The target was ECF RNA polymerase sigma-E factor.

Target sequence: MHDKDNLDSERVLLQRIAEGDGNAFRQLFDQYRDFIYSFALRMTESDTISKDVVQEVFIKIWLQRETLSSLHNLPAYINRLTRNHVLNGIKRKAFETTLLKDLHAGEPDIKRNTPEETLLNKELENLMSRAINHLPKQQQKVYRMSRMDGLKHEEIARELQISRETVKKHMMAAILSMQHYIRIHGGPVSILAICFVGLSR

Starting minibinder: MPKIKMSEEEKEELEEAIEELQKELKKEIRRAKTYKDAIEFLLLWFDLSRLLEYVDDDDDEMAIYALAKYELVERRFRRLRRRSRR

Modelled complex:
Amino acid sequence: MHDKDNLDSERVLLQRIAEGDGNAFRQLFDQYRDFIYSFALRMTESDTISKDVVQEVFIKIWLQRETLSSLHNLPAYINRLTRNHVLNGIKRKAFETTLLKDLHAGEPDIKRNTPEETLLNKELENLMSRAINHLPKQQQKVYRMSRMDGLKHEEIARELQISRETVKKHMMAAILSMQHYIRIHGGPVSILAICFVGLSR
Amino acid sequence: MPKIKMSEEEKEELEEAIEELQKELKKEIRRAKTYKDAIEFLLLWFDLSRLLEYVDDDDDEMAIYALAKYELVERRFRRLRRRSRR
Repeated sequence: MHDKDNLDSERVLLQRIAEGDGNAFRQLFDQYRDFIYSFALRMTESDTISKDVVQEVFIKIWLQRETLSSLHNLPAYINRLTRNHVLNGIKRKAFETTLLKDLHAGEPDIKRNTPEETLLNKELENLMSRAINHLPKQQQKVYRMSRMDGLKHEEIARELQISRETVKKHMMAAILSMQHYIRIHGGPVSILAICFVGLSR
Repeated sequence: MPKIKMSEEEKEELEEAIEELQKELKKEIRRAKTYKDAIEFLLLWFDLSRLLEYVDDDDDEMAIYALAKYELVERRFRRLRRRSRR
């Protein structure tokens, strides 16, 4: 009973919006604003981004208003718009970064490091070597096959005669262990903070 | 409320975005003028490595979580890069 009444009420609201009724559009905005905001906030943890997502979703709804009355499931449509906006925002930023690099593409000389940069890079390489060597042997092997040899988890599983889930477990353990090692051994101030966080339960 | 799903094409696009940001991070690690900045960039690189493992999960919620967290890591990267160039 309530679902039928809500469908009829939503159909009338969407028809009014399709006809350009701004008050009907405001009613839709008030009805769905908090849902869109809460979803975006859960995903992005940013008030500013979440407000932008709400605005962009409703701009798209208004621009496509003439087709709204034919929607079968308005909540699903709104959820799909919200998700697509978050994903498209990530792709748009990645495209902009690539475009900026393309603008410099005719320029990039292969830059040689200064002596100071060479010493810093050697220290980082040594830190990375120690982090990898700290791993258990099977984790080292899986990590190198994935990151250095470029093998997919399924390929590693086949070569080592283990399950794909075991490969994934080894990769996650390796990544976490290396990250922890780098935090501890990468800087004096960070070492104290990492030790206290690691003792917390 | 509606179910949230992520298609295989969307997961591939997210993986590509994460990997592209990792390439940018590798460049900043090599260019870093202080050890502290290099370590901070490297830790972000490992954060992205974790998100790649979540995108490869069969659970769409983990992929959606990775999508949202990618945005946060990218914002931290931009802030750190700006600071490191001063």

All structures and binding effects described here were computed, not measured.

## Trial 1: Positions 1, 2, 13 and 75

The binder edits were Met1 to Ile and Pro2 to Val at the N-terminus, Glu13 to Arg in helix 1, and Arg75 to Tyr in helix 3. The variant came out behind in the prediction, without a reliable pose. None of the original residues had steadily touched the target, so contacts did not explain this. The starting design remained the template, the base for further edits.

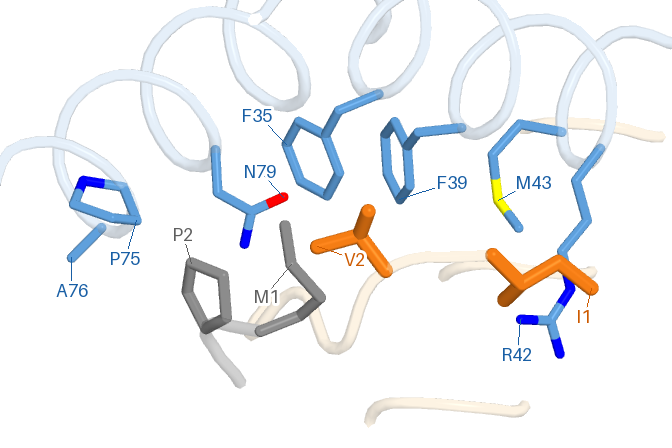
Met1 to Ile and Pro2 to Val near target Phe39, Arg42 and Met43, with old side chains gray, new ones orange and target residues blue. Here and below, any dashes link polar atoms that lie close in one sampled model; the discussion ignores those that don't recur across predictions.

## Trial 2: Positions 39, 43, 64 and 68

Ile39 to Leu and Leu43 to Ile in helix 2 accompanied Ile64 to Tyr and Ala68 to Lys in helix 3. Predicted binding was reduced, and the template stayed. Binder Ile39 and Leu43 had both rested against target Ile182, while the other two positions lacked steady contacts. Moving a side-chain branch can spoil a close fit, but no dependable pose emerged to show this.

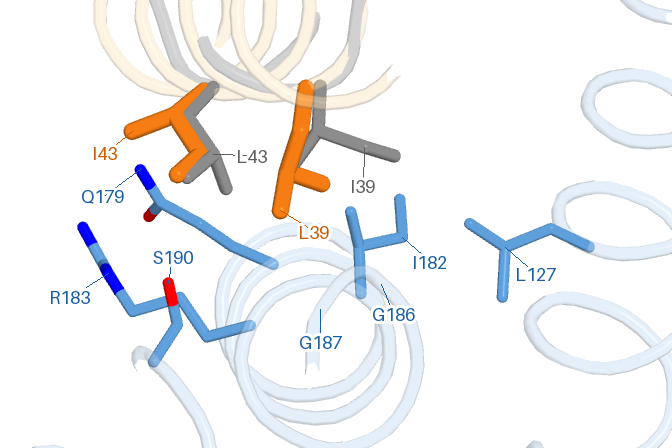
Leu43 to Ile and Ile39 to Leu near target Gln179, Ile182 and Arg183.

## Trial 3: Positions 43 and 71

Leu43 to Ile was paired with Glu71 to Asp in helix 3. The pair was expected to hurt and was dropped, its pose uncertain. Binder Leu43 had packed against target Ile182 and Arg183, with a backbone hydrogen bond to Gln179, whereas Glu71 had no steady partner. That made the beta-branched isoleucine the likelier, though unproven, cause.

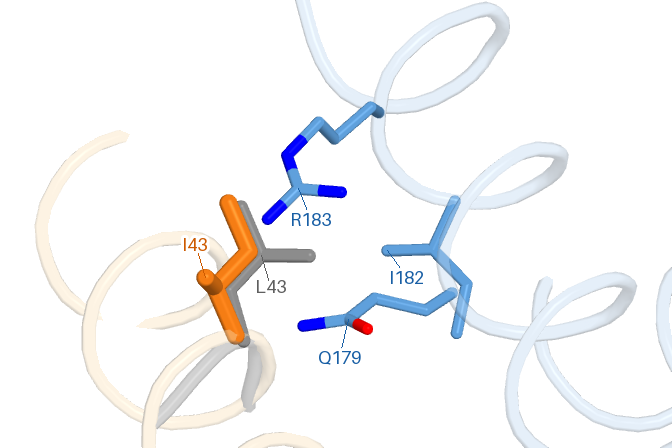
Leu43 to Ile beside target Gln179, Ile182 and Arg183.

## Trial 4: Positions 50 and 67

With Arg50 to Met in helix 2 and Leu67 to Ala in helix 3, predicted binding was greatly improved, and this became the template. Binder Arg50 had lain against target Ile175 and Leu176; in a shifted pose, methionine kept these and added Met172. A flexible, uncharged side chain plausibly suited this hydrophobic patch better. Position 67 made no steady contact either way, though it may have contributed indirectly.

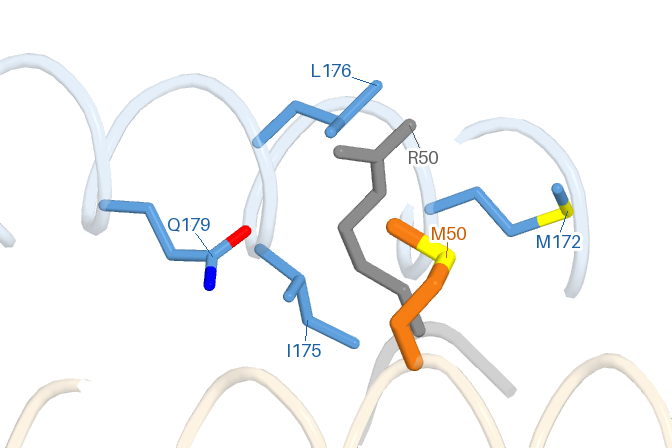
Arg50 to Met among target Met172, Ile175 and Leu176.

## Trial 5: Positions 24, 46, 53 and 64

The edits were Glu24 to Leu in helix 1, Phe46 to Leu and Glu53 to Val in helix 2, and Ile64 to Phe in helix 3. Together they came out ahead in the prediction and were carried forward. As the pose shifted, binder Leu46 kept target Met178 and Gln179 but gave up Met128, Tyr143 and Ile182. Binder Val53 replaced glutamate's hydrogen bonds to target His153 and Lys168 with packing against both and Met171. Positions 24 and 64 had no steady contacts. Smaller nonpolar residues may have seated helix 2 better, but no edit was isolated.

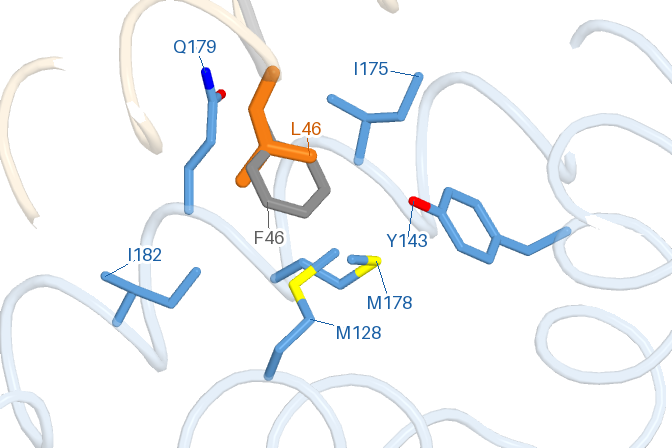
Phe46 to Leu near target Met128, Tyr143, Met178 and Gln179.

## Trial 6: Positions 31, 42, 56 and 86

Arg31 to Lys in helix 1, Leu42 to Pro and Asp56 to Gly in helix 2, and terminal Arg86 to Gln were expected to hurt badly and were discarded. Binder Pro42 only grazed target Ile182, where leucine had packed. Binder Gly56 lost aspartate's salt bridge to target Arg164 and hydrogen bond to His153, and Gln86 lost its hold on target Arg92 and Glu96. Proline and glycine also destabilize helices. These costs probably outweighed gains such as binder Lys31's salt bridge to target Glu107.

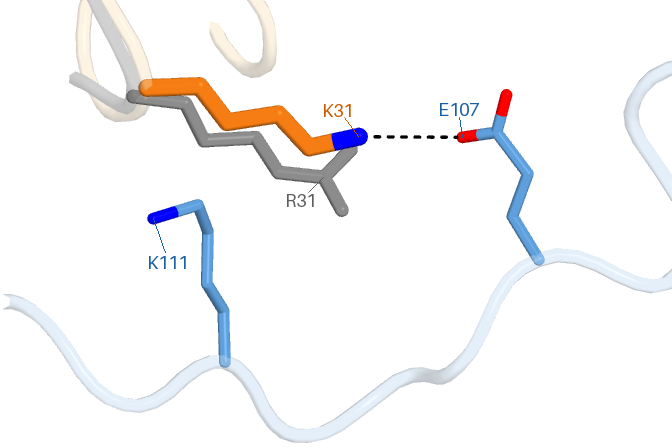
Arg31 to Lys near target Glu107 and Lys111.

## Trial 7: Position 33

Lys33 to Asn, in the loop before helix 2, left predicted binding essentially unchanged and was not kept. The pose shifted, but neither side chain steadily touched the target.

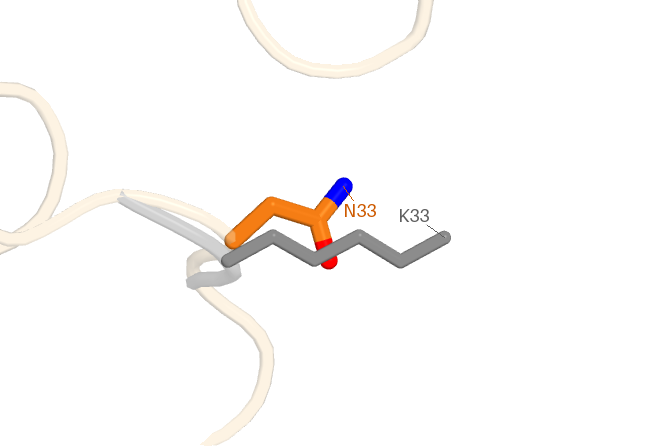
Lys33 to Asn, with no target residue close enough to draw.

## Trial 8: Position 33

Lys33 to Phe came out about level in the prediction, so the template stood. The ring only brushed target Leu120, while binder Tyr35 lost target Glu123. This loop position seemed too peripheral for its chemistry to matter much.

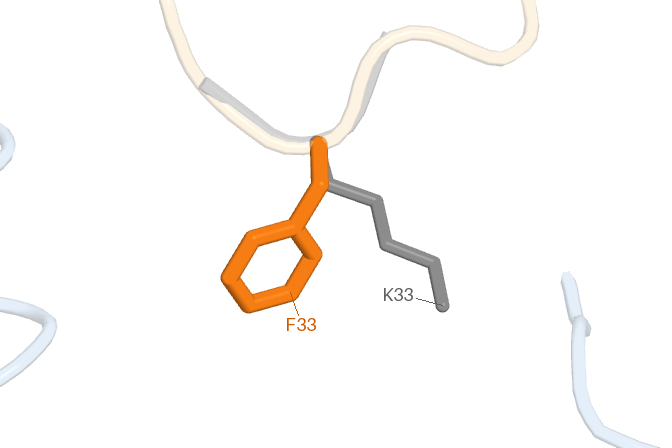
Lys33 to Phe, with no target residue within drawing range.

## Trial 9: Positions 36, 43, 45 and 53

Helix 2 received Lys36 to Glu, Leu43 to Ile, Trp45 to Phe and Val53 to Glu. Predicted binding was sharply reduced, and the template stayed. Binder Ile43 lost target Gln179, and Phe45 lost tryptophan's light contacts with target Met128, Tyr143 and Arg147. Yet binder Glu36 reached target Pro188, and Glu53 gained a salt bridge to target Arg147 and a hydrogen bond to His153. Such polar bonds may not have repaid the cost of stripping water from a charge.

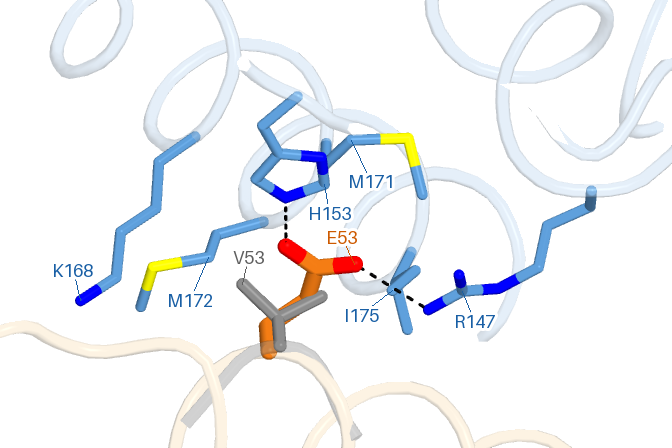
Val53 to Glu near target Arg147, His153 and Met171.

## Trial 10: Positions 46 and 49

Leu46 to Tyr and Ser49 to Val, both in helix 2, came out far behind in the prediction and were dropped. Binder Leu46 had packed against target Met178 and Gln179, and Ser49 had skimmed Arg147 and Ile175. No reliable pose remained. Phenylalanine had fitted at 46 earlier, so tyrosine's hydroxyl or valine's branching may have been the obstacle.

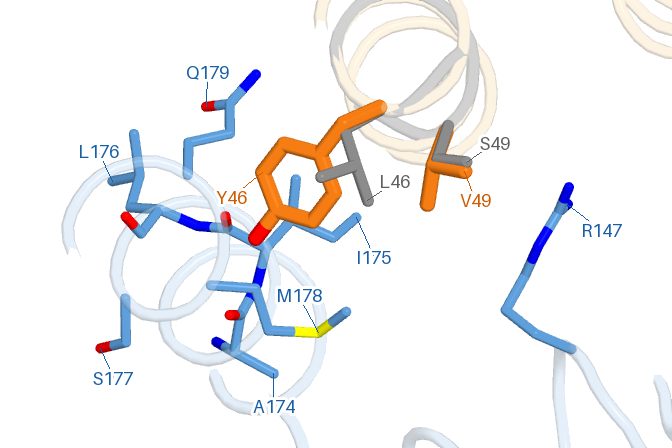
Leu46 to Tyr and Ser49 to Val near target Arg147, Ile175 and Met178.

## Trial 11: Positions 42 and 53

Leu42 to Arg and Val53 to Phe, in helix 2, were expected to hurt greatly and were not adopted. Binder Leu42 had met target Ile182, and Val53 had nestled against target His153, Lys168 and Met171. The variant could not be placed with confidence, perhaps because of charge at the first site or bulk at the second.

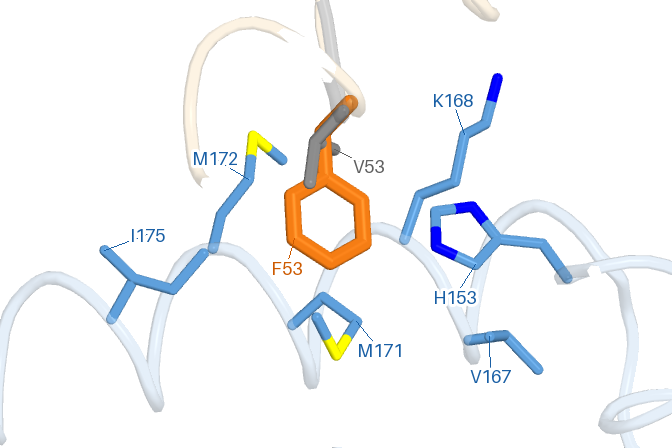
Val53 to Phe near target His153, Lys168 and Met171.

## Trial 12: Position 29

Ile29 to Gln, in helix 1, improved predicted binding and entered the template. Isoleucine had grazed target Asn121; glutamine grazed Leu124 too. Farther away, the shifted pose brought binder Ile4 against target Asn84 and Asn88, and gave binder Lys5 a backbone hydrogen bond to target Lys91. The benefit may therefore have come from repositioning the binder.

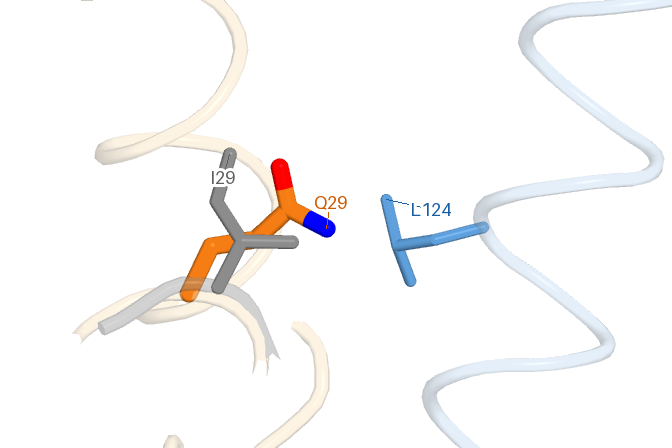
Ile29 to Gln beside target Leu124.

## Trial 13: Position 70

Tyr70 to Glu, in helix 3, left the variant far behind in the prediction, and tyrosine was retained. The ring had lightly touched target Leu99, Leu100 and Leu103. Glutamate made no steady contact, and the binder took a different pose. A charge probably suited this leucine-rich surface poorly, although the ring might also have supported the binder's fold.

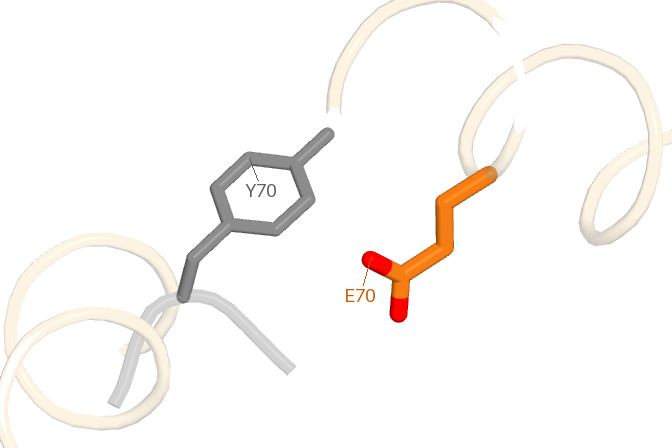
Tyr70 to Glu, with no target residue near enough to show.

## Trial 14: Position 75

After Arg75 to Glu in helix 3, predicted binding was about unchanged, as was the template. The edit removed a like-charge approach to target Lys93 but formed no steady contact, suggesting that the repulsion had cost little.

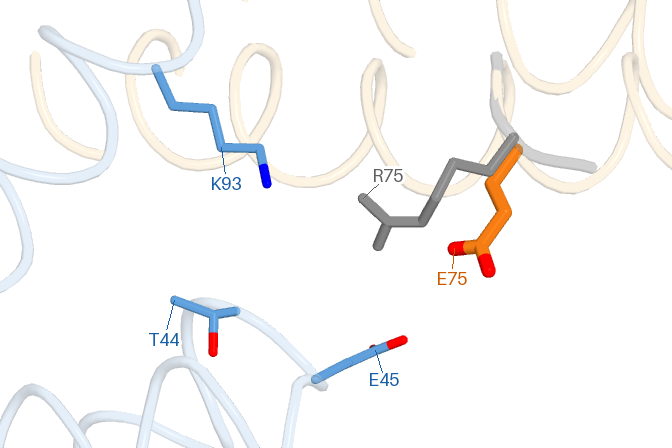
Arg75 to Glu near target Thr44, Glu45 and Lys93.

## Trial 15: Position 27

Lys27 to Arg, in helix 1, was expected to make little difference and was set aside. Lysine's salt bridge to target Glu107 faded to a light touch, while contacts elsewhere came and went. That bridge appeared dispensable.

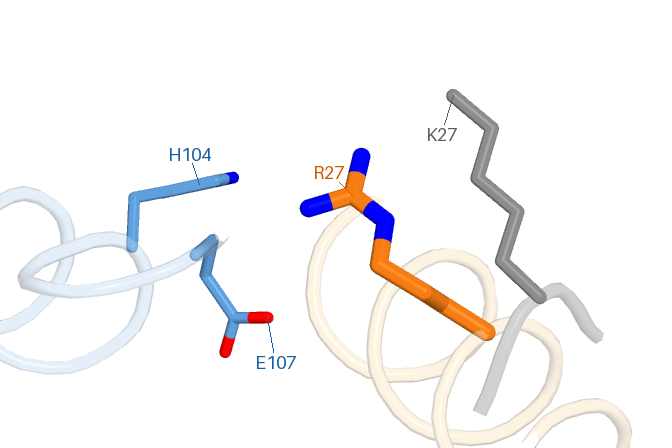
Lys27 to Arg near target His104 and Glu107.

## Trial 16: Positions 13, 28, 42 and 85

Glu13 to Lys and Glu28 to Gln in helix 1 joined Leu42 to Lys in helix 2 and Arg85 to Tyr in helix 3. Predicted binding was greatly reduced, no trustworthy pose was found, and the edits were dropped. Binder Glu13 had touched target Phe95, Glu28 and Arg85 had met target Pro108, and Arg85 had hydrogen-bonded to target Gly106's backbone. Binder Leu42 had packed against target Leu124 and Ile182, making a charge there a plausible culprit.

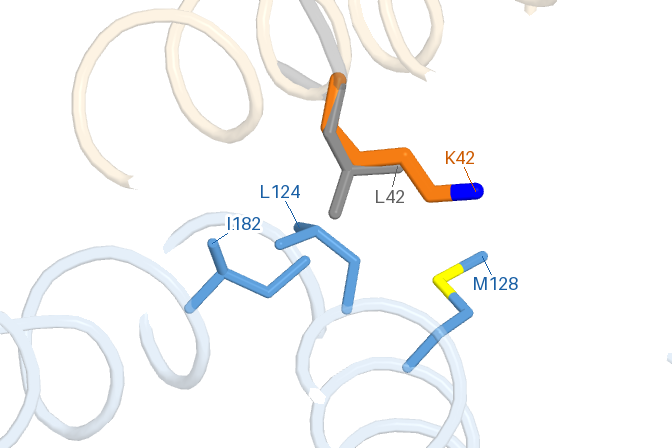
Leu42 to Lys near target Leu124, Met128 and Ile182.

## Trial 17: Positions 52, 69, 70 and 74

Leu52 to Thr in helix 2, with Lys69 to Arg, Tyr70 to Phe and Glu74 to Lys in helix 3, came out roughly even in the prediction and was not kept. Binder Arg69 gained a salt bridge to target Glu45, while positions 52 and 74 retained target Arg147 and Leu103, respectively. Binder Phe70 still brushed target Leu100, suggesting that the ring mattered more than its hydroxyl.

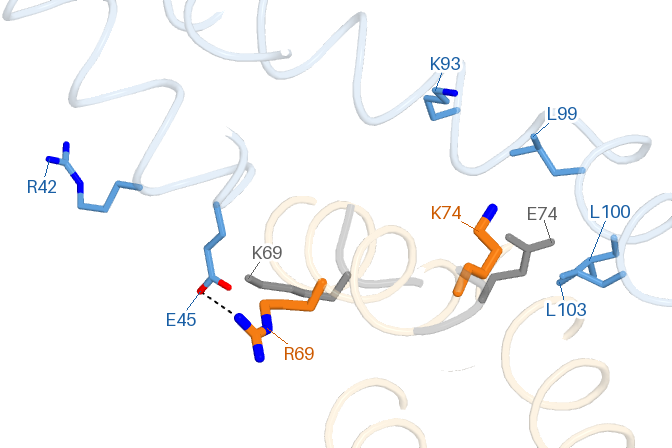
Glu74 to Lys and Lys69 to Arg near target Glu45 and Leu103.

## Trial 18: Position 77

Phe77 to Ile, in helix 3, left predicted binding about unchanged, and the template stayed. Isoleucine lost the ring's packing against target Leu103, perhaps tolerably because binder Glu74 and Arg78 also covered that residue in the template.

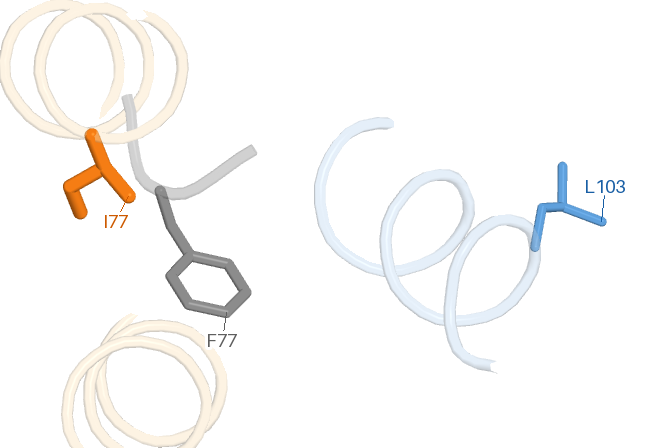
Phe77 to Ile beside target Leu103.

## The overall design and the target's preferences

The best design came from trial 12 and stood far ahead of the start in the prediction, with a confidently modelled interface. It carried Glu24 to Leu, Ile29 to Gln, Phe46 to Leu, Arg50 to Met, Glu53 to Val, Ile64 to Phe and Leu67 to Ala.

Final sequence: MPKIKMSEEEKEELEEAIEELQKLLKKEQRRAKTYKDAIEFLLLWLDLSMLLVYVDDDDDEMAFYAAAKYELVERRFRRLRRRSRR

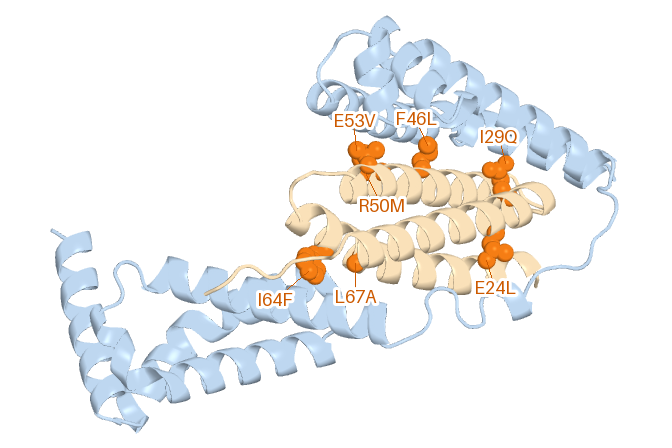
The final complex, with the target pale blue, the binder pale orange and side chains changed from the start as orange spheres.

The predictions favored a largely nonpolar face on binder helix 2. Tyr35, Ile39, Leu42 and Leu43 covered the region around target Leu124 and Ile182, while Leu46, Met50 and Val53 followed the target helix from Gln179 to Lys168. Polar anchors flanked this packing: binder Asp47 to target Gln179, and Asp56 to target His153 and Arg164. Helices 1 and 3 extended the interface, with binder Leu24 against target Leu103 and His104, and Phe64 against target Leu87 and Lys91. The predictions also favored glutamine over isoleucine at binder position 29, and an aromatic ring over glutamate at 70.

Peripheral edits at binder positions 27, 33, 75 and 77 were tolerated but offered no predicted gain. The predictions disfavored variants with charge or proline at 42, isoleucine at 43, tyrosine at 46 with valine at 49, glutamate or phenylalanine at 53, or glycine at 56, although each was tried only alongside other edits.